Researcher: The target is DUF5615 domain-containing protein: MKFVADENLDRQVVERLRGDGHVVWYVAEMAPGVSDQDVLNLANHEQAVLVTADKDFGELVFRQHLLSPGVILLRLTELLPTVKAEVLARAITGHMKEMAGNFVVVSHRAIRIRQSRT

The starting nanobody is: EVQLVESGGGVVQPGGSLRLSCAASGFTFSSYSMYWYRQAAGIERELIALIFSSGATFYVDSVKGRFTISRDNSENTMYLQMNSLRAEDTGLYYCAASGLDSSGRFEEYWGQGTLVTVSS

This is the structural model for those sequences.
């Protein structure tokens, strides 16, 4: 799959996704001055799923249909970065078919999938 | 009518240089992100460089340090300076653009490509 990772995601998460064979655009590796609109523009153009830990941003993007490939919201704040990477990698392996175009919330105990109606 | 017109392709020896241009019309160039893609024979088209409306740039590892993307918003033109060319750089080079139109809808545009051949 293709992903755009928010600049605040741990590098270990990004490295795990790349090691599993996914294409990841990591905003923290981009030059200064990249805006949220730039990130969304790239994600739509490359058909990449947004991965973010910002609930309000993730909800806005999904509710306003700003990103057709979909959103993964990570609710993993208290976990070590390598544990976050493992949890997300397992969620993707188990639910890859349901992730594209949807809003997916990944927490330590559960995976919730909210489908787009449009 | 939107147009993206690539130019500057040609035949060059290994180690040589070329400068590609992408002339744009029919949209607000300064507000769009611009992209260079490369397609070798029998291979899927690949993104190699991009420049955001802000001027921020990104390169894939295979071209980093050898290629430089730039834009001139006053001329509605994007460029790709290609140095230290290698045989594996041979392919069709496409210009692309993406952004929001005047109605706030996501739009993307593609050029027809310009051929670059690196051979001795």
């Amino acid at each position: 799959m293709k992903f755009v990772a928010d600049e605040n995601l741990d590098r270990q998460v990004v490295e795990r996704l790349r090691g599993d064979g996914h294409v990841v655009w990591y905003v923290a590796e981009m030059a200064p001055g990249v805006s949220d609109q730039d990130v969304l523009n790239l994600a739509n153009h490359e058909q990449a799923v947004l991965v973010t830990a910002d609930k309000d941003f993730g909800e806005l993007v999904f509710r306003q249909h700003l990103l057709s490939p979909g959103v993964i919201l990570l609710r993993l704040t208290e976990l070590l970065p390598t544990v976050k990477a493992e949890v997300l990698a397992r969620a993707i392996t188990g639910h890859m078919k349901e992730m594209a175009g949807n809003f997916v919330v990944v927490s330590h105990r559960a995976i919730r999938i909210r489908q787009s109606r449009t | 009518e939107v147009q993206l017109v690539e130019s500057g392709g040609g035949v060059v020896q290994p180690g040589g240089s070329l400068r590609l241009s992408c002339a744009a019309s029919g949209f607000t160039f300064s507000s769009y992100s611009m992209y260079w893609y490369r397609q070798a024979a029998g291979i899927e088209r690949e993104l190699i460089a991009l420049i955001f409306s802000s001027g921020a740039t990104f390169y894939v590892d295979s071209v980093k340090g050898r290629f430089t993307i730039s834009r001139d918003n006053s001329e509605n033109t994007m460029y790709l300076q290609m140095n230290s060319l290698r045989a594996e750089d041979t392919g069709l080079y496409y210009c692309a653009a993406s952004g929001l139109d005047s109605s706030g809808r996501f739009e993307e545009y593609w050029g027809q490509g310009t051929l670059v051949t690196v051979s001795s």

Modeller: All structures and binding effects here are computed predictions, not measurements.

Researcher: Numbering sequentially along each chain, what does tyrosine in place of the binder's Phe52, in CDR2, do?

Modeller: Predicted affinity is far lower. Phe52 nestles against the target's Met30, Val34, Asp38 and Leu42, whereas the tyrosine candidate cannot be placed reliably. This mostly nonpolar patch may not accommodate an added hydroxyl.

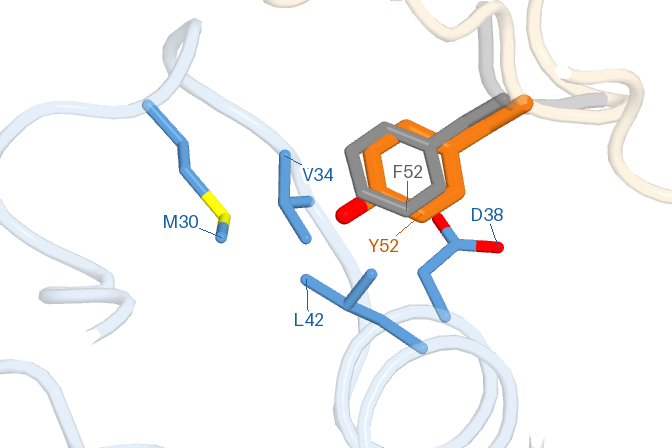
Tyrosine (orange) in place of Phe52 (gray), with target Met30, Val34, Asp38 and Leu42 in blue. The close-ups each come from a single predicted structure, whose polar contacts are dashed; the text follows the consensus of the predictions, so the two can differ.

Researcher: And glutamine in place of Glu108, in CDR3?

Modeller: Predicted affinity is about the same, so Glu108 stays. Both side chains lie against the target's His45 and hydrogen-bond to it, suggesting that the charge is dispensable.

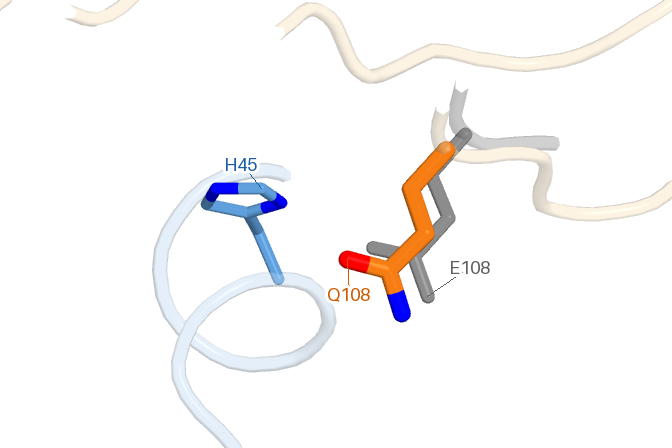
Glutamine in place of Glu108, with target His45.

Researcher: What about isoleucine in place of Phe58, in CDR2?

Modeller: The modelled interface improves, and this candidate becomes the incumbent. Phenylalanine meets the target's Trp25; isoleucine meets Met30 too, and its branched shape may suit that hydrophobic surface. Elsewhere, binder Ser53 gains a hydrogen bond to target Asp38 and binder Leu100 reaches target Gln37, while binder Ser33 and Ser98 lose their bonds to target Asn41.

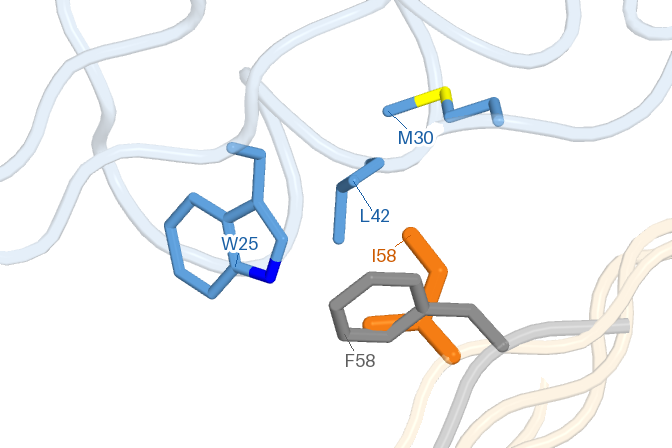
Isoleucine in place of Phe58, with target Trp25, Met30 and Leu42.

Researcher: How does proline in place of Ala96, at the base of CDR3, fare?

Modeller: Predicted binding hardly changes, and the incumbent stands. Proline presses on the target's His45, which alanine only grazes, and the bonds to target Asn41 return. Perhaps offsetting this, binder Leu47 and Leu100 lose their respective contacts with target Glu46 and Gln37.

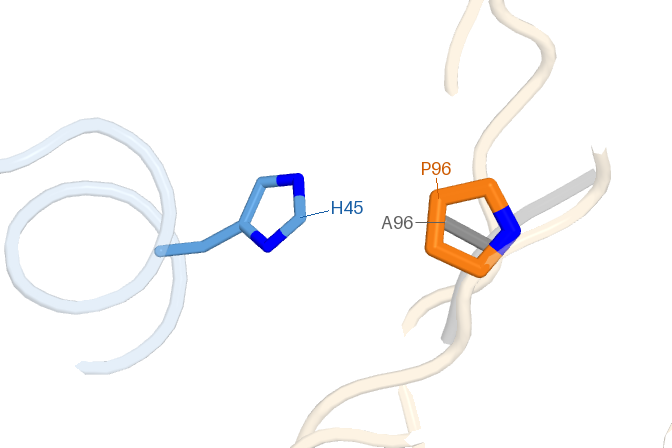
Proline in place of Ala96, with target His45.

Researcher: And asparagine in place of Phe106, in CDR3?

Modeller: That candidate is predicted to bind more weakly. The ring covers Asn41, Asn44 and His45 on a target helix, while asparagine merely brushes the first two. The lost coverage is the likely cost.

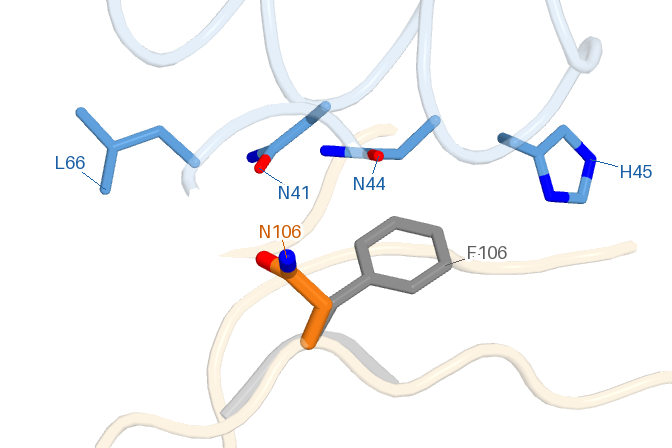
Asparagine in place of Phe106, with target Asn41, Asn44, His45 and Leu66.

Researcher: What happens with threonine in place of Ser54, in CDR2?

Modeller: Predicted affinity is lower. Either residue only skims the target's Gly33, Val34 and Asp38, so the contacts don't explain the drop.

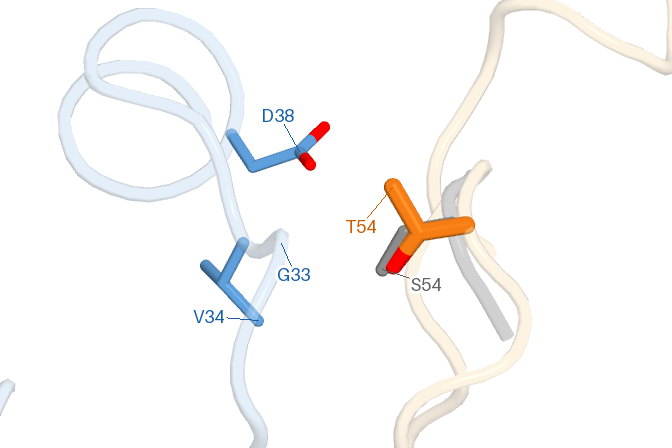
Threonine in place of Ser54, with target Gly33, Val34 and Asp38.

Researcher: Next door, what about aspartate in place of Ser53?

Modeller: Predicted affinity is higher, and Asp53 joins Ile58 in the incumbent. The local chemistry looks unfavorable, since a hydrogen bond to the target's Asp38 gives way to neighboring negative charges. Binder Ser33 and Ser98 regain their bonds to target Asn41, which may help, though those also return with Pro96 for no net benefit.

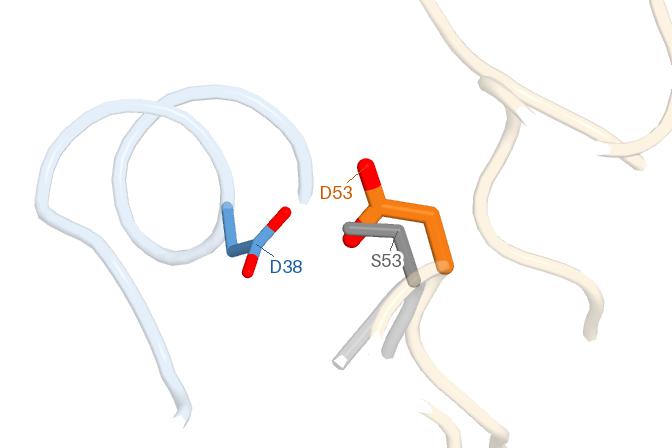
Aspartate in place of Ser53, with target Asp38.

Researcher: And methionine in place of the binder's Ile58?

Modeller: The modelled interface deteriorates sharply. Both residues rest against the target's Trp25 and Met30, so contacts alone cannot account for it. Possibly compact isoleucine fits in a way that long, flexible methionine cannot.

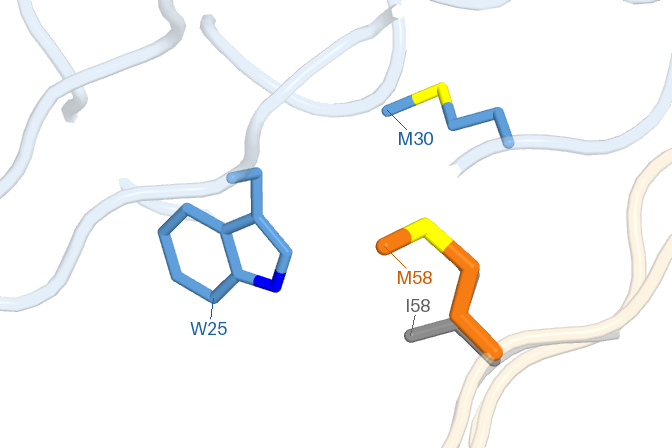
Methionine in place of Ile58, with target Trp25 and Met30.

Researcher: What does threonine in place of the binder's Glu108 do?

Modeller: This candidate is predicted to bind far more weakly. Threonine loses the hydrogen bond to the target's His45 and scarcely reaches it. Binder Ser33 and the Ser98 backbone also lose bonds to target Asn41, and binder Leu50 leaves target Leu42. Since glutamine is tolerated, length seems to matter here.

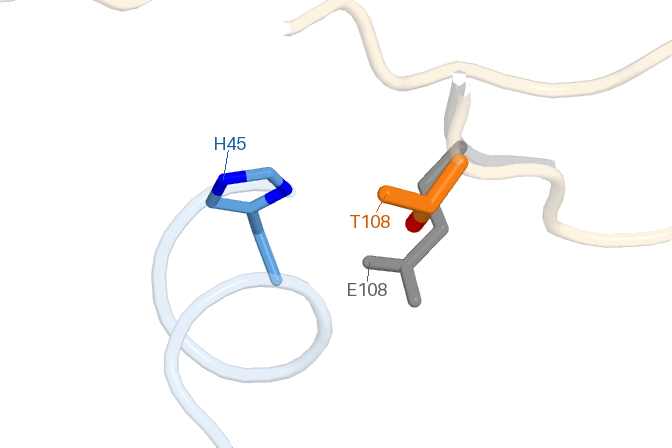
Threonine in place of Glu108, with target His45.

Researcher: How about tyrosine in place of Gly99, in CDR3?

Modeller: The candidate is predicted to bind more tightly, so Tyr99 is carried forward. Its backbone keeps glycine's hydrogen bond to the target's Asn41. The new contacts come from binder Leu100, which settles against target Leu40 and Asn41 and makes a backbone hydrogen bond to target Gln37. Replacing flexible glycine may steady the loop.

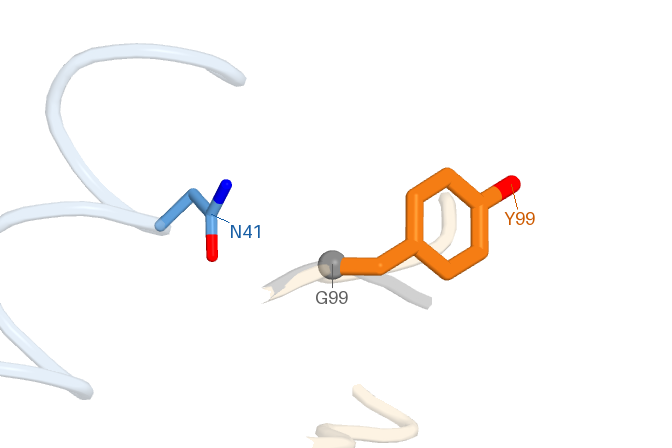
Tyrosine in place of Gly99, with target Asn41.

Researcher: And tyrosine in place of Ser103, further along that loop?

Modeller: Predicted affinity stays level, and serine remains. Both residues have only glancing contact with the target's Gln64 and Leu66, so the ring apparently adds little.

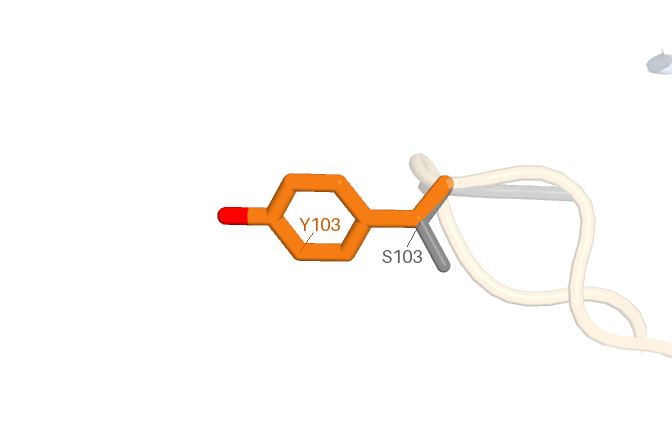
Tyrosine in place of Ser103, with no target residue near enough to draw.

Researcher: What about lysine in place of the binder's Leu100?

Modeller: Predicted affinity is much lower. Lysine keeps the backbone bond to the target's Gln37 and the contact with its Asn41, reaches target Asn44 and Leu66, and hydrogen-bonds to the latter's backbone. But it abandons target Leu40, and binder Asp101 loses its backbone bond to Gln37. The additions probably cannot replace that bond and leucine's hydrophobic fit.

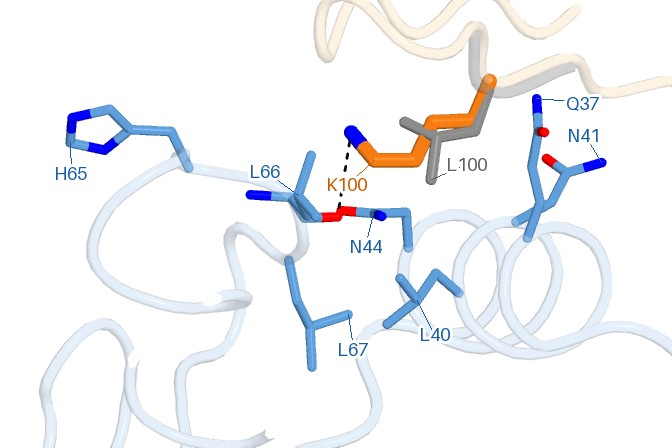
Lysine in place of Leu100, with target Gln37, Leu40, Asn41, Asn44 and Leu66 among those drawn.

Researcher: And aspartate in place of Ala56, in CDR2?

Modeller: The modelled interface is about as good as before, so Ala56 stays. Aspartate sits more snugly than alanine against the target's loop residues Ala31 and Val34, but a charged group presumably gains little from nonpolar neighbors.

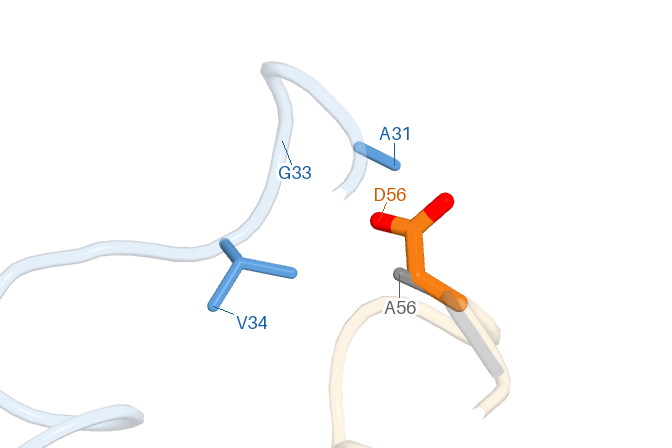
Aspartate in place of Ala56, with target Ala31, Gly33 and Val34.

Researcher: How does alanine in place of the binder's Asp53 compare?

Modeller: Predicted affinity is essentially unchanged, and the incumbent keeps aspartate. Alanine removes the charge beside the target's Asp38 and makes no lasting contact. The earlier gain may therefore owe more to removing serine than to adding aspartate.

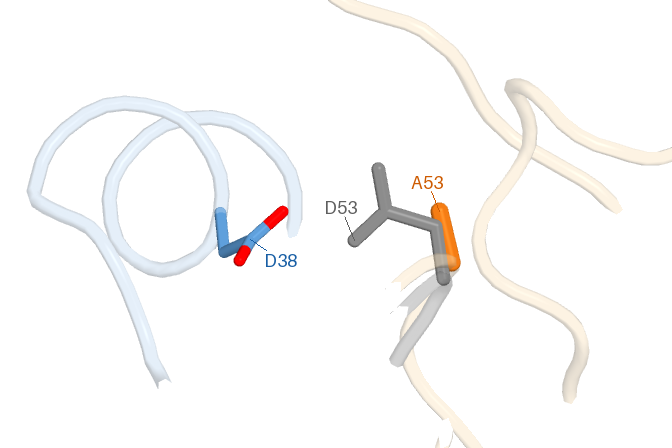
Alanine in place of Asp53, with target Asp38.

Researcher: What happens with proline in place of Tyr35, in CDR1?

Modeller: The modelled interface deteriorates greatly. Both residues contact the target's His45, but binder Ser33 and Tyr99 lose hydrogen bonds to target Asn41, which binder Phe106 now meets. Binder Ile58 also takes over from Leu50 against target Leu42. Proline, lacking a backbone NH, may distort the strand supporting this face.

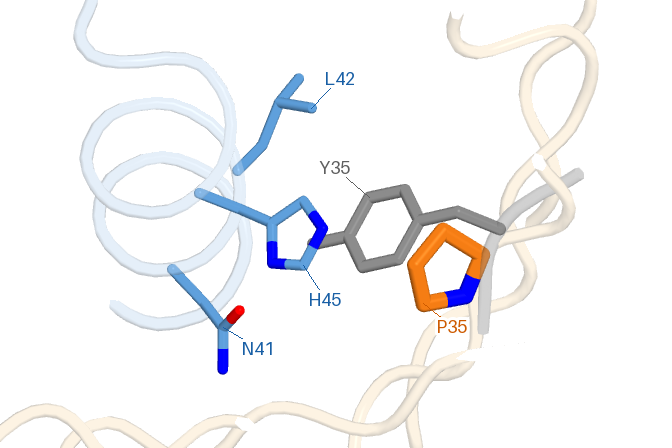
Proline in place of Tyr35, with target Asn41, Leu42 and His45.

Researcher: And serine in place of the binder's Phe106?

Modeller: Weaker binding is predicted. The incumbent's ring leans on the target's Asn44 and His45; serine just grazes Asn44, and binder Tyr37 loses its packing against His45. Like asparagine, serine seems too small to replace the ring.

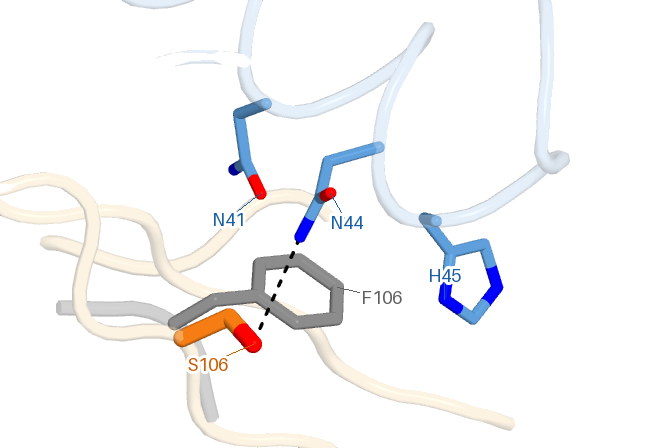
Serine in place of Phe106, with target Asn41, Asn44 and His45.

Researcher: What about arginine in place of the binder's Ser54?

Modeller: Predicted affinity barely moves, so serine stays. It skims the target's Gly33, while arginine finds no stable partner. Size alone is thus unlikely to explain threonine's penalty.

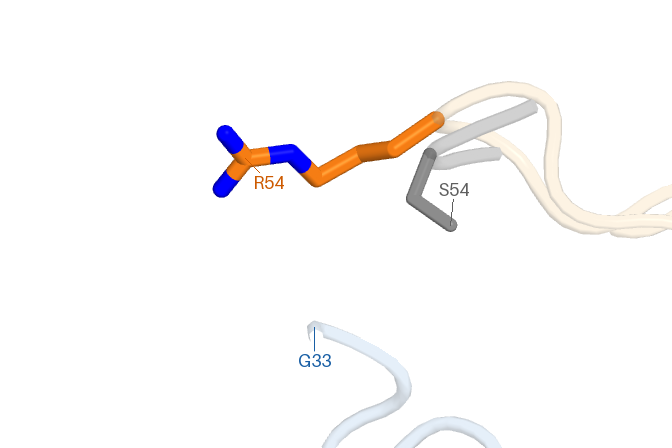
Arginine in place of Ser54, with target Gly33.

Researcher: And leucine in place of Ser102, in CDR3?

Modeller: Predicted binding is much the same, and the edit is not kept. Both residues only brush the target's Gln37 and Leu66, probably leaving leucine's extra surface exposed.

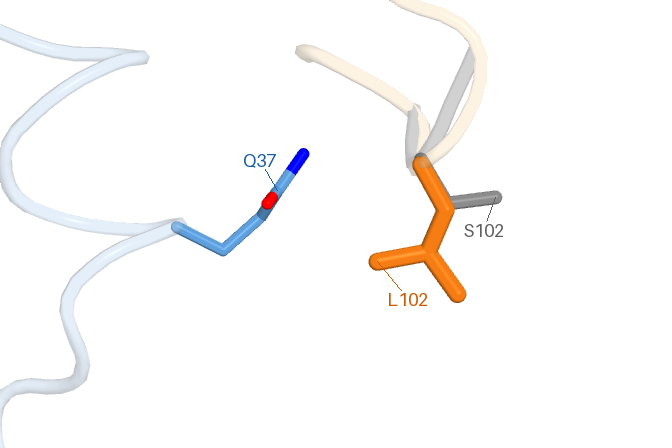
Leucine in place of Ser102, with target Gln37.

Researcher: How about valine in place of the binder's Ser103?

Modeller: The modelled interface shows no clear change, and the incumbent holds. Like serine and tyrosine, valine stays at the fringe of the target's Gln64 and Leu66.

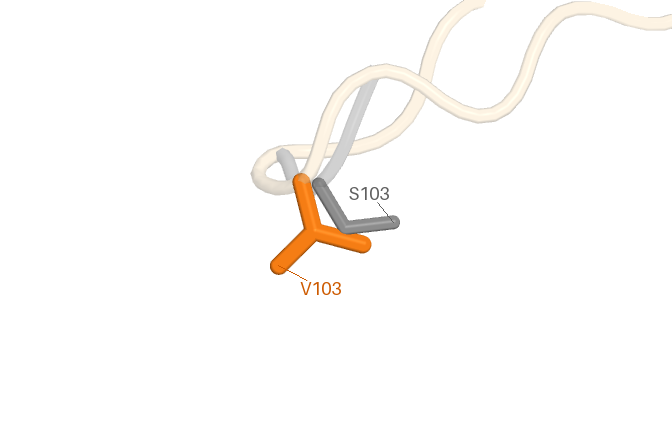
Valine in place of Ser103, with no target residue near enough to draw.

Researcher: Which candidate is best overall?

Modeller: The one carrying Asp53, Ile58 and Tyr99, whose predicted affinity is far higher than the start's and whose interface is modelled with confidence: EVQLVESGGGVVQPGGSLRLSCAASGFTFSSYSMYWYRQAAGIERELIALIFDSGATIYVDSVKGRFTISRDNSENTMYLQMNSLRAEDTGLYYCAASYLDSSGRFEEYWGQGTLVTVSS

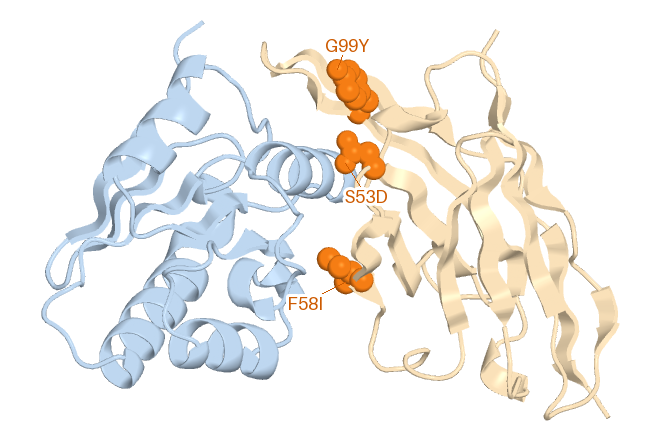
The final complex, with the target pale blue, the binder pale orange and side chains that differ from the start as orange spheres.

Researcher: What does this target want from a binder?

Modeller: The predictions favor surrounding its helical His45 and Asn41. His45 is enclosed by binder Tyr35, Tyr37, Ser98, Phe106, Glu108 and Trp110, with a ring preferred at 106 and a long hydrogen-bonding side chain, glutamate or glutamine, at 108. Asn41 takes hydrogen bonds from binder Ser33, Ser98 and the backbone at 99, where tyrosine outdoes glycine.

Hydrophobic fit is favored alongside: binder Phe52 against target Val34 and Leu42, binder Ile58 against target Trp25 and Met30, and binder Leu100 against target Leu40. On the binder, aspartate or alanine suits position 53, while 56, 102 and 103 are indifferent to the edits tried.

The predictions argue against proline at 35, tyrosine at 52, threonine at 54 or 108, methionine at 58, lysine at 100 and small polar residues at 106.